# Editing a nanobody against DNA polymerase III subunit chi

A tryptophan stands on a helix of DNA polymerase III subunit chi from Aquabacterium sp., near a loop containing prolines, a phenylalanine and an aspartate. This patch is our target, and the binder is a 115-residue nanobody. Every structure and every binding effect described here comes from computation, with nothing measured.

Target sequence: MNVIFHFNVPDKLGYALRLARKVHAGGHRAMIVGADADLDKLNRWLWEQDPNDFVPHVRVPRSGAVAPRLLPTPLWLGEAPAEAGCGLLLNLGDDMPTPLDRVARVNELVSTDPEDRSRARARWRRYEELGWSIQRHEVPS

Starting nanobody: EVQLVESGGGLVQAGESLRLSCAASGSTSGILIMGWYRQPPGKQREGVAAIDAEDRTGYAESVKGRFAISKANAKNTVYLQMNSLRPEDTAVYYCKVYRGLTYYWGQGTQVTVSS

In silico complex, binder last:
């Protein structure tokens, strides 16, 4: 189990989209976890931006149940980790993306905001307590 | 494997309308996205419109309000209604489908808009 912390991200939503597009181009599945308002923006941006950059995606309902025909969807957007077989989880949220018992790899996104950094340090300590391998990535501003 | 056949291209005058069709055959269950791309003469291929399994749609800014994408699930067919055509819409139009972690492309259909 490993986590990468991306620090000094100036635009979390744009960064998350670029990372998700990279993962999809590499043939892998991903899930973005975050607050409902951020997921609404991402959901709109995926359709309103350049159609050349389309990534098939599904918004996971609060029930956590996705229609069977949509289960193969390569990008999932949800408020909590879902059982999707996604190899990569991107966390936009303030809290640990729980449950983690079926998650092998997490990317934690941390903005330049001091409060966001403080909340990220708390999550870092939690990953340490769980025995995860932790890597740091500094994003140039 | 998915086979895609486009139809409906042709020569029209500026301001007229044209409707493209793309019929999918083969292993069509689990298609997640169907879309239209175009390659203008001497230019790179660009996205035009897409529709997903939940009927959400997206459009390139240059065609928004003029083009409409739709599909008929029972026929595994996606349509592109192109209204108020301009000479700059002249291109080879391609159908593209995403299924089974793989993208499939049609052979293309020529659309020519004369002034």
């Amino acid at each position: 189990m490993n986590v990468i912390f991306h620090f000094n991200v100036p635009d979390k939503l744009g960064y998350a989209l670029r990372l998700a597009r990279k993962v999809h181009a590499g043939g892998h599945r991903a899930m973005i976890v975050g607050a409902d308002a951020d997921l609404d923006k991402l959901n709109r941006w995926l359709w309103e931006q350049d159609p050349n950059d389309f990534v098939p995606h599904v918004r996971v309902p609060r029930s956590g149940a996705v229609a069977p025909r949509l289960l193969p969807t390569p990008l999932w957007l949800g408020e909590a980790p879902a059982e999707a077989g996604c190899g990569l989880l991107l966390n936009l949220g303030d809290d640990m993306p729980t449950p983690l018992d079926r998650v092998a790899r997490v990317n934690e996104l941390v903005s330049t905001d001091p409060e966001d950094r403080s909340r990220a340090r708390a999550r870092w300590r939690r990953y340490e307590e769980l025995g995860w391998s932790i890597q740091r990535h500094e994003v140039p501003s | 494997e998915v086979q895609l056949v486009e139809s409906g291209g042709g020569l029209v005058q500026a301001g007229e309308s044209l409707r493209l069709s793309c019929a999918a055959s083969g292993s069509t269950s689990g298609i997640l996205i169907m879309g239209w791309y175009r390659q203008p003469p001497g230019k790179q291929r660009e996205g035009v419109a897409a529709i997903d399994a939940e009927d959400r749609t997206g459009y390139a800014e240059s065609v928004k309000g003029r083009f409409a994408i739709s599909k008929a699930n029972a026929k595994n067919t996606v349509y592109l209604q192109m209204n108020s055509l301009r000479p700059e819409d002249t291109a080879v139009y391609y159908c593209k489908v995403y299924r089974g972690l793989t993208y499939y492309w049609g052979q293309g259909t020529q659309v020519t808009v004369s002034s």

Residues are numbered sequentially along each chain, without an antibody numbering scheme. The chains share some numbers, so target residues are marked as chi's or the target's, and all others belong to the nanobody.

In the starting model, Ile33 in CDR1 and Asp52 and Arg56 in CDR2 gather around chi's Trp47. Framework Tyr37 meets the target loop at Pro51 and Asn52, while Tyr98 and Tyr103 in CDR3 reach chi's His24. Each candidate is made from the best design so far, the incumbent, and compared with it.

## Y98W

Q: What happens when CDR3's Tyr98 becomes tryptophan?

A: Y98W is disfavored by the calculation. Tyrosine rests against chi's His24, Pro56 and Pro74, whereas the tryptophan variant has no reliably placed complex. Aromatic rings generally stack well on proline, but the larger indole may not fit this space.

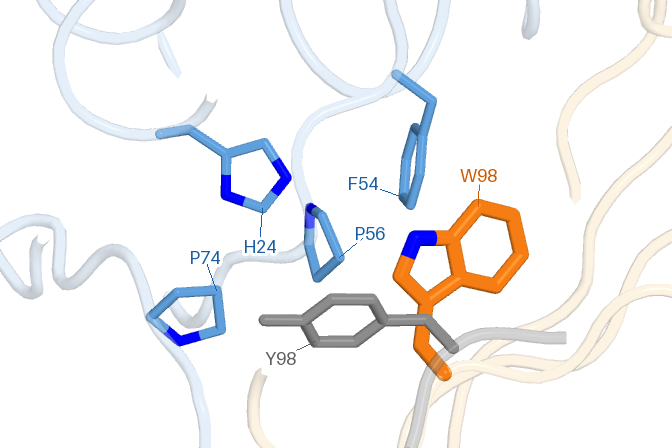
Y98W near chi's His24, Phe54, Pro56 and Pro74, with the old side chain gray, the new one orange and target residues blue. Here and below, any dashes link polar atoms that lie close in one sampled model; the discussion ignores those that don't recur across predictions.

## R56V

Q: How does valine fare in place of Arg56 in CDR2?

A: R56V scores below the incumbent. Arginine lies along chi's Trp47 and hydrogen-bonds to the target's Asn43 and His57 backbone. Valine is short and has no polar tip, though the modelled binding mode is too uncertain to show what matters.

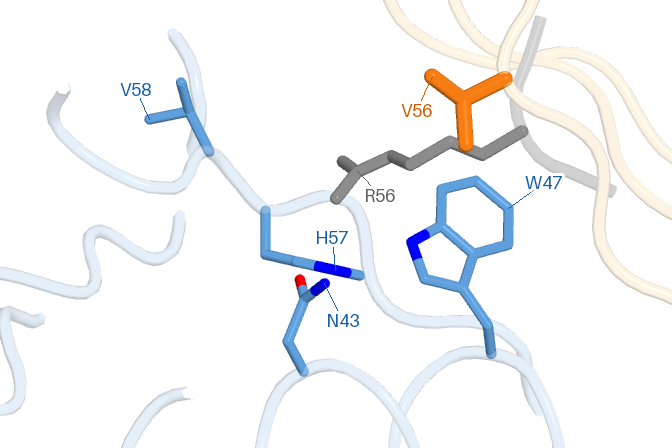
R56V with chi's Asn43, Trp47, His57 and Val58.

## R56W

Q: And tryptophan at the same position?

A: The predicted effect of R56W is negative. An indole could in principle stack with chi's Trp47, as arginine can, but no dependable arrangement emerges. Neither hydrophobic replacement improves on Arg56, which stays.

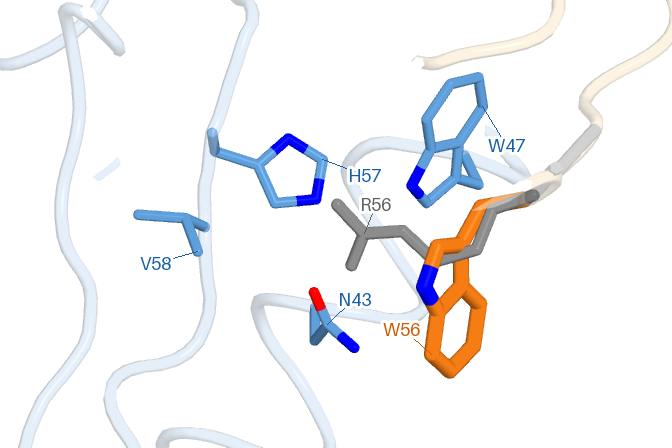
R56W laid onto the earlier design's pose, with chi's Asn43, Trp47, His57 and Val58.

## A53V

Q: What comes of changing Ala53 in CDR2 to valine?

A: A53V is expected to be a much stronger binder, and becomes the incumbent. Alanine offered a backbone hydrogen bond to chi's Arg69. Valine instead nestles against the target's Arg69 and Leu70, a natural setting for a branched hydrocarbon, since arginine's stem is also nonpolar.

Other contacts appear too. Glu54 forms a salt bridge with chi's Arg69, and Tyr37 hydrogen-bonds to the target's Asp53 and Phe54 backbone. The extra bulk seems to help seat the whole interface.

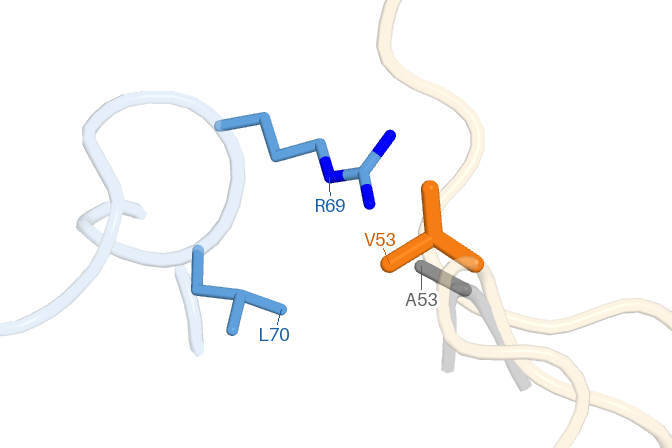
A53V with chi's Arg69 and Leu70.

## A50V

Q: What does the same swap do at Ala50 in CDR2?

A: A50V is expected to be a weaker binder. Both side chains touch chi's Trp47 and Phe54, so valine finds no new partner. Meanwhile Ile33 loses the target's Trp47, and Tyr37 trades its bonds to chi's Asp53 and Phe54 for one to the backbone of chi's Pro51. Valine probably crowds an already filled spot.

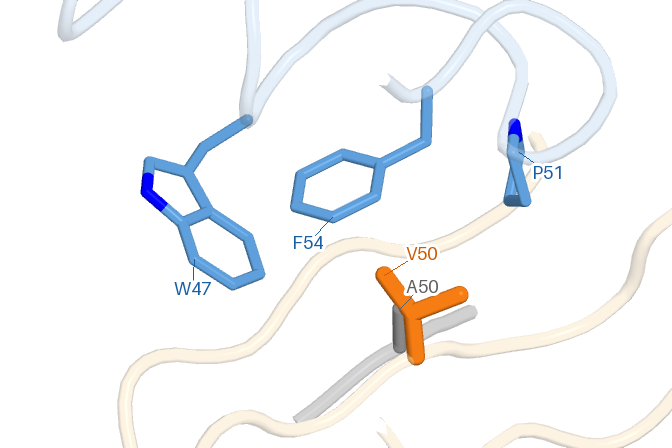
A50V with chi's Trp47, Pro51 and Phe54.

## D52S

Q: How does serine compare with Asp52 in CDR2?

A: D52S scores below the incumbent. Serine still touches chi's Trp47, and Gly47 and Arg56 pick up hydrogen bonds. However, Tyr37 loses its bonds to the target's Asp53 and Phe54, and Val53 leaves chi's Arg69. The shorter side chain may let the nanobody settle less favorably.

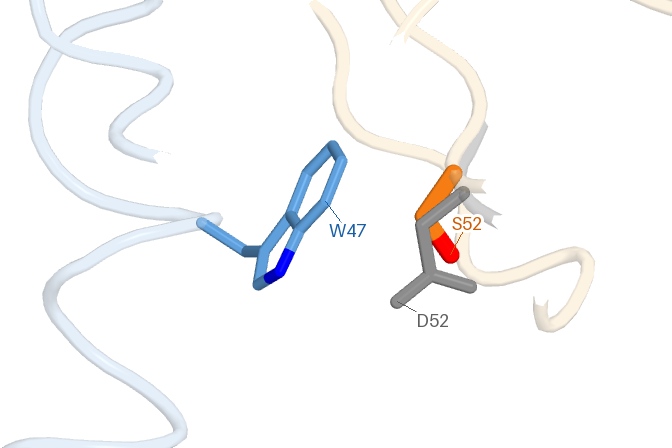
D52S with chi's Trp47.

## R56E

Q: What if the charge at position 56 is reversed?

A: R56E is favored by the calculation and is carried forward. Glutamate keeps the contact with chi's Trp47 but gives up arginine's hydrogen bonds to the target's Asn43 and His57, so those bonds are dispensable. The contacts do not explain the gain. Glutamate and arginine both have a flexible stem and a charged tip, which may suit this spot better than valine or tryptophan, although those were tried before A53V.

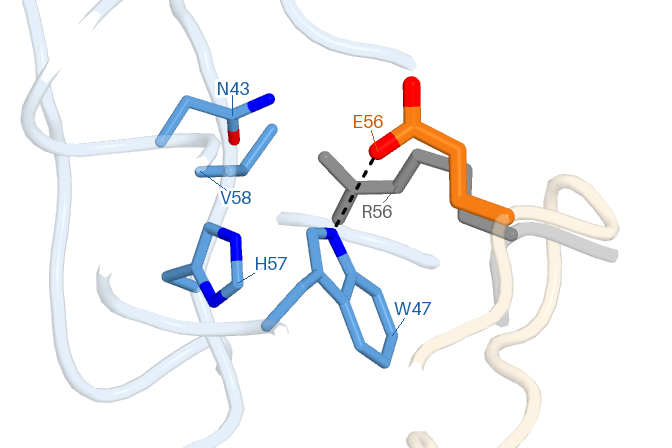
R56E with chi's Asn43, Trp47, His57 and Val58.

## I33N/D52R/G58T

Q: What follows from asparagine at 33, arginine at 52 and threonine at 58 together?

A: I33N/D52R/G58T scores far below the incumbent, and the complex can no longer be modelled with confidence. Ile33 had covered chi's Trp47, Phe54 and Pro56, Asp52 had touched that tryptophan, and Gly58 in CDR2 had grazed both target aromatics. Putting a polar amide on a greasy patch could be costly, as could adding bulk beside it. No single edit can be blamed.

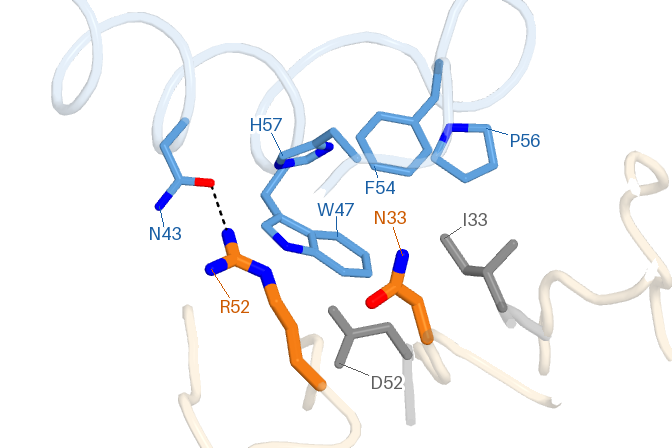
I33N and D52R with chi's Asn43, Trp47, Phe54, Pro56 and His57.

## S29D/I33L/D52N

Q: How about aspartate at 29, leucine at 33 and asparagine at 52?

A: The predicted effect of S29D/I33L/D52N is positive, and the incumbent takes on all three edits. Position 29 in CDR1 has no lasting target contact before or after. Leu33 covers chi's Trp47, Phe54 and Pro56 as isoleucine did, and Asn52 keeps aspartate's place on the target's Trp47. A better hydrophobic fit or the loss of a charge beside the indole might help, but the unchanged contacts leave the cause open.

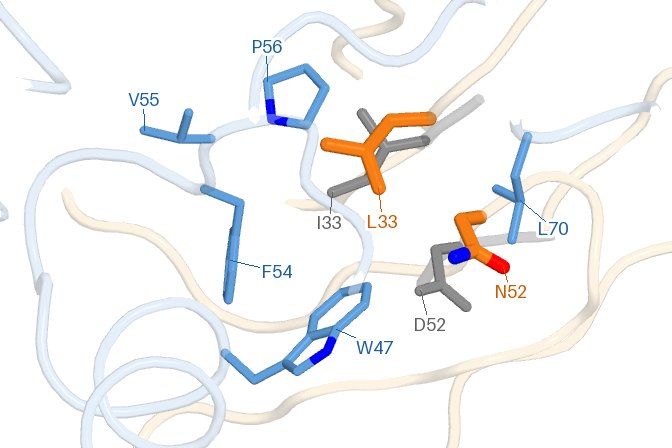
I33L and D52N with chi's Trp47, Phe54, Val55, Pro56 and Leu70.

## L33V

Q: What is the effect of shortening Leu33 to valine?

A: L33V is disfavored by the calculation. Valine still reaches chi's Pro56 but falls short of the target's Trp47 and Phe54. Being hydrophobic is apparently not enough here, as the side chain must also span the patch.

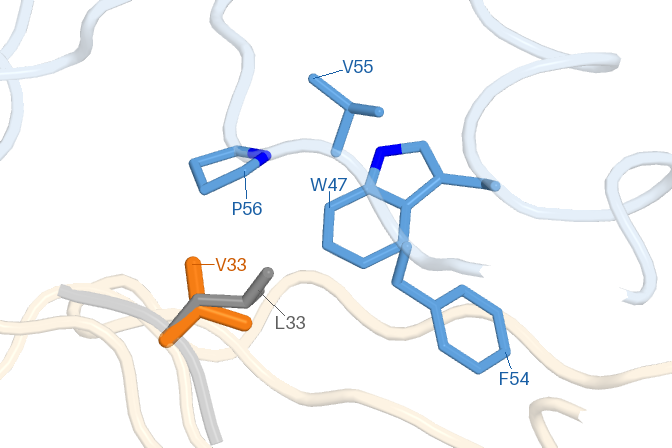
L33V with chi's Trp47, Phe54, Val55 and Pro56.

## L33F/Y59E/Y103S

Q: Where do phenylalanine at 33, glutamate at 59 and serine at 103 leave the design?

A: L33F/Y59E/Y103S scores about level with the incumbent, which stays. Phe33 keeps leucine's partners and adds chi's Val55. In CDR2, Glu59 only brushes the target's Trp47 and Glu48, losing Tyr59's backbone hydrogen bond to that tryptophan. Ser103 gives up tyrosine's hold on chi's His24 and Pro56, while Tyr98 gains a hydrogen bond to the histidine and leaves chi's Pro74. Gains and losses may cancel, so no edit is shown to be neutral alone.

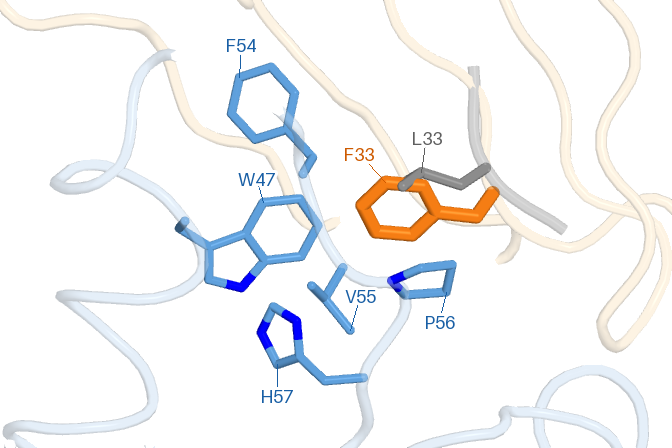
L33F with chi's Trp47, Phe54, Val55, Pro56 and His57.

## A50L/K96R/Y103W

Q: What results from leucine at 50, arginine at 96 and tryptophan at 103?

A: A50L/K96R/Y103W is expected to be a much weaker binder. The nanobody shifts on the target. Leu50 touches chi's Trp47 as well as Phe54, while Leu33 loses both. Arg96 in CDR3 lacks lysine's salt bridge to chi's Asp53, and Tyr37 loses its bond to that aspartate. Trp103 leaves the target's His24 for Phe54, keeping Pro56. Crowding at 50 would echo A50V, but all three side chains grow and any could contribute.

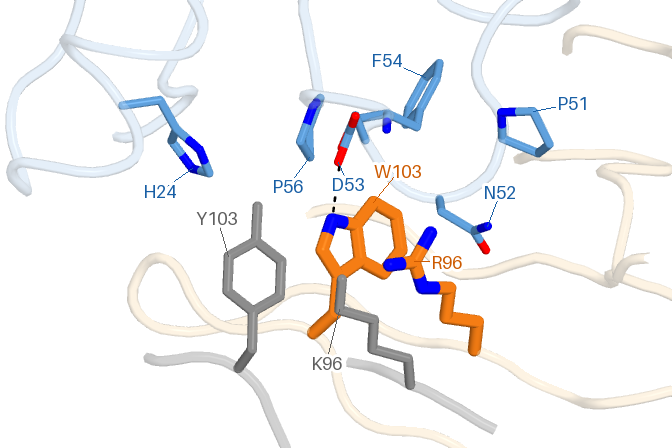
Y103W and K96R with chi's His24, Pro51, Asn52, Asp53, Phe54 and Pro56.

## Y98K

Q: How does lysine do in place of Tyr98?

A: Y98K scores far below the incumbent. Lysine retains chi's Pro56 but loses the target's His24 and Pro74. A thin, charged chain is probably a poor substitute for a flat ring among these cyclic side chains. Taken with Y98W, this suggests that both shape and size matter.

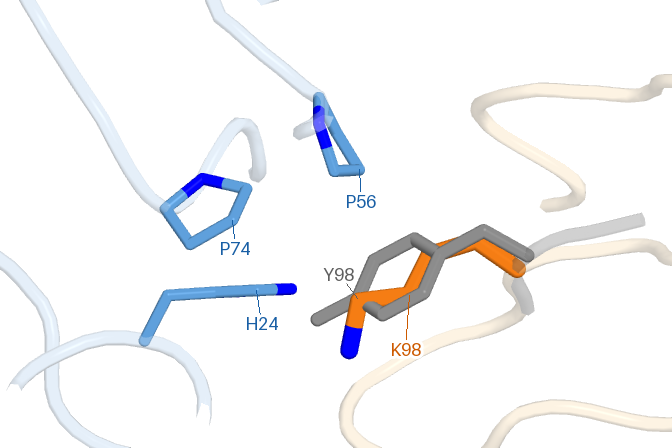
Y98K with chi's His24, Pro56 and Pro74.

## E54Q/E56R/Y98F

Q: What about glutamine at 54, arginine at 56 and phenylalanine at 98?

A: The predicted effect of E54Q/E56R/Y98F is strongly negative. Gln54 loses glutamate's salt bridge to chi's Arg69 and its packing with the target's Ala67 and Leu70. Arg56 regains hydrogen bonding to chi's Asn43, but undoes an earlier improvement. Phe98 keeps both target prolines and loses chi's His24. Contacts of Leu33, Val53 and Lys64 also slip, and the cost cannot be divided among the edits.

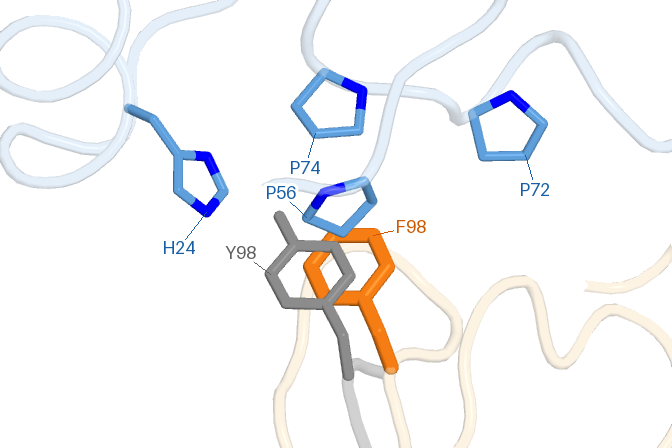
Y98F with chi's His24, Pro56, Pro72 and Pro74.

## E54Q

Q: What does glutamine at CDR2 position 54 do by itself?

A: E54Q is expected to be a weaker binder. Glutamate pairs with chi's Arg69 and lies against the target's Ala67 and Leu70, while the neutral amide only skims that arginine and leucine. Losing both charge pairing and packing plausibly explains the drop. It is smaller than in the previous candidate, so the other edits there probably added to the cost.

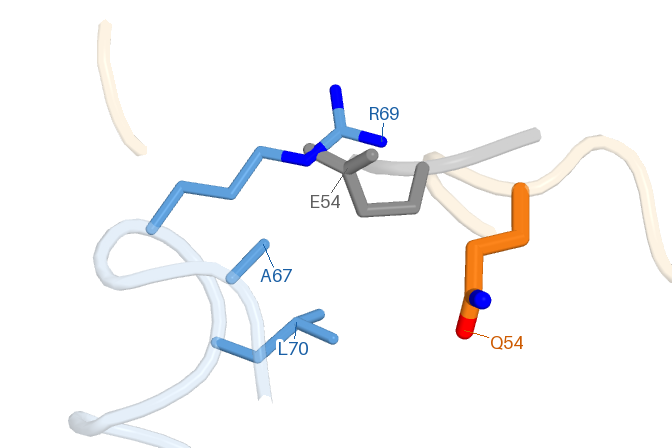
E54Q with chi's Ala67, Arg69 and Leu70.

## E54F

Q: And phenylalanine at 54?

A: E54F leaves the predicted binding about unchanged, so Glu54 stays. The salt bridge goes, but the ring rests on chi's Leu70. Tyr98 and Leu101 gain contacts with the target's Pro72, while Tyr37 loses packing on chi's Phe54 and Lys64 its salt bridge to chi's Glu48. Hydrophobic contact, helped perhaps by these adjustments, seems able to stand in for charge pairing. Glutamine supplies neither well.

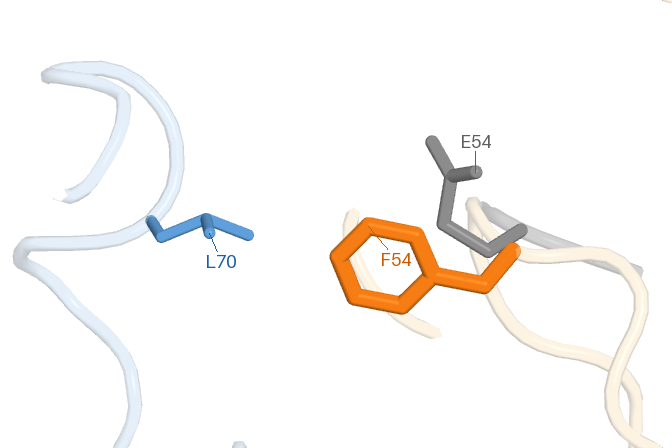
E54F with chi's Leu70, the old binder laid onto the new pose.

## K96N

Q: What happens when Lys96 becomes asparagine?

A: K96N is neither favored nor disfavored by the calculation, and Lys96 remains. Asparagine makes no persistent target contact, so the salt bridge to chi's Asp53 disappears, along with Tyr37's hydrogen bond to it. These interactions may contribute little overall, as often happens when water competes for charged groups.

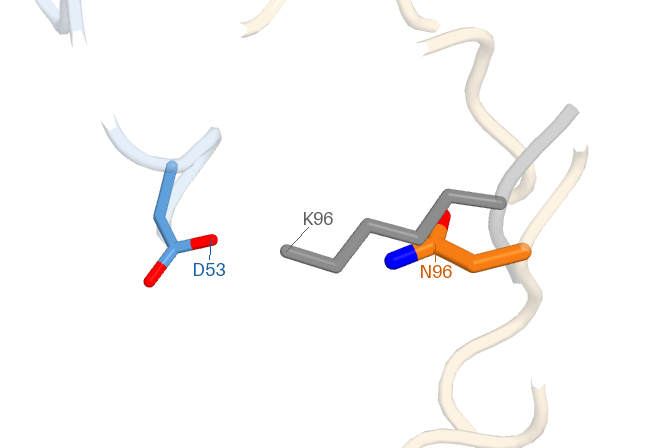
K96N with chi's Asp53.

## The resulting design

The best design carries S29D/I33L/D52N/A53V/R56E. It scores far above the starting nanobody, and its interface is predicted with confidence.

Final nanobody: EVQLVESGGGLVQAGESLRLSCAASGSTDGILLMGWYRQPPGKQREGVAAINVEDETGYAESVKGRFAISKANAKNTVYLQMNSLRPEDTAVYYCKVYRGLTYYWGQGTQVTVSS

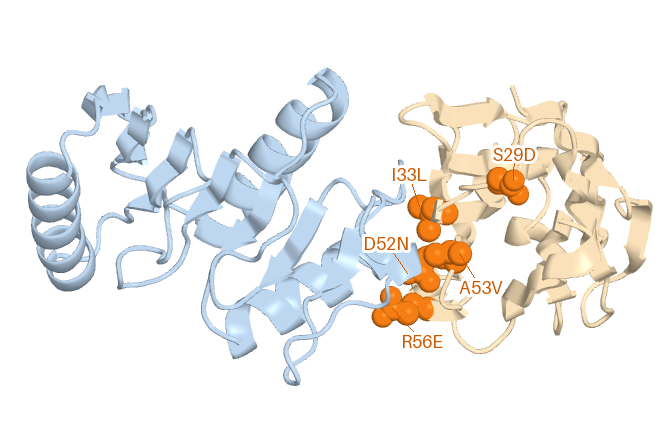
The whole final complex, with chi pale blue, the nanobody pale orange and side chains that differ from the start as orange spheres.

## What this target wants

The predictions favor hydrophobic side chains of the right reach. Valine at 53, against chi's Arg69 and Leu70, gives the largest step. Position 33 should span the target's Trp47, Phe54 and Pro56, as leucine does, while nearby position 50 does best as alanine. Tyrosine at 98 fits among chi's His24, Pro56 and Pro74.

Beside the target's Trp47, the calculation favors glutamate at 56 and, as part of a combined change, asparagine at 52. Position 54 accepts glutamate to pair with chi's Arg69 or phenylalanine to cover chi's Leu70. Tyr37 and Tyr103 complete the modelled interface, though neither was edited alone, and Lys96's salt bridge appears optional.

The predictions argue against valine at 33, added bulk at 50, serine at 52, glutamine at 54, valine or tryptophan at 56, and lysine or tryptophan at 98. On this surface, they reward a close fit more consistently than extra hydrogen bonds.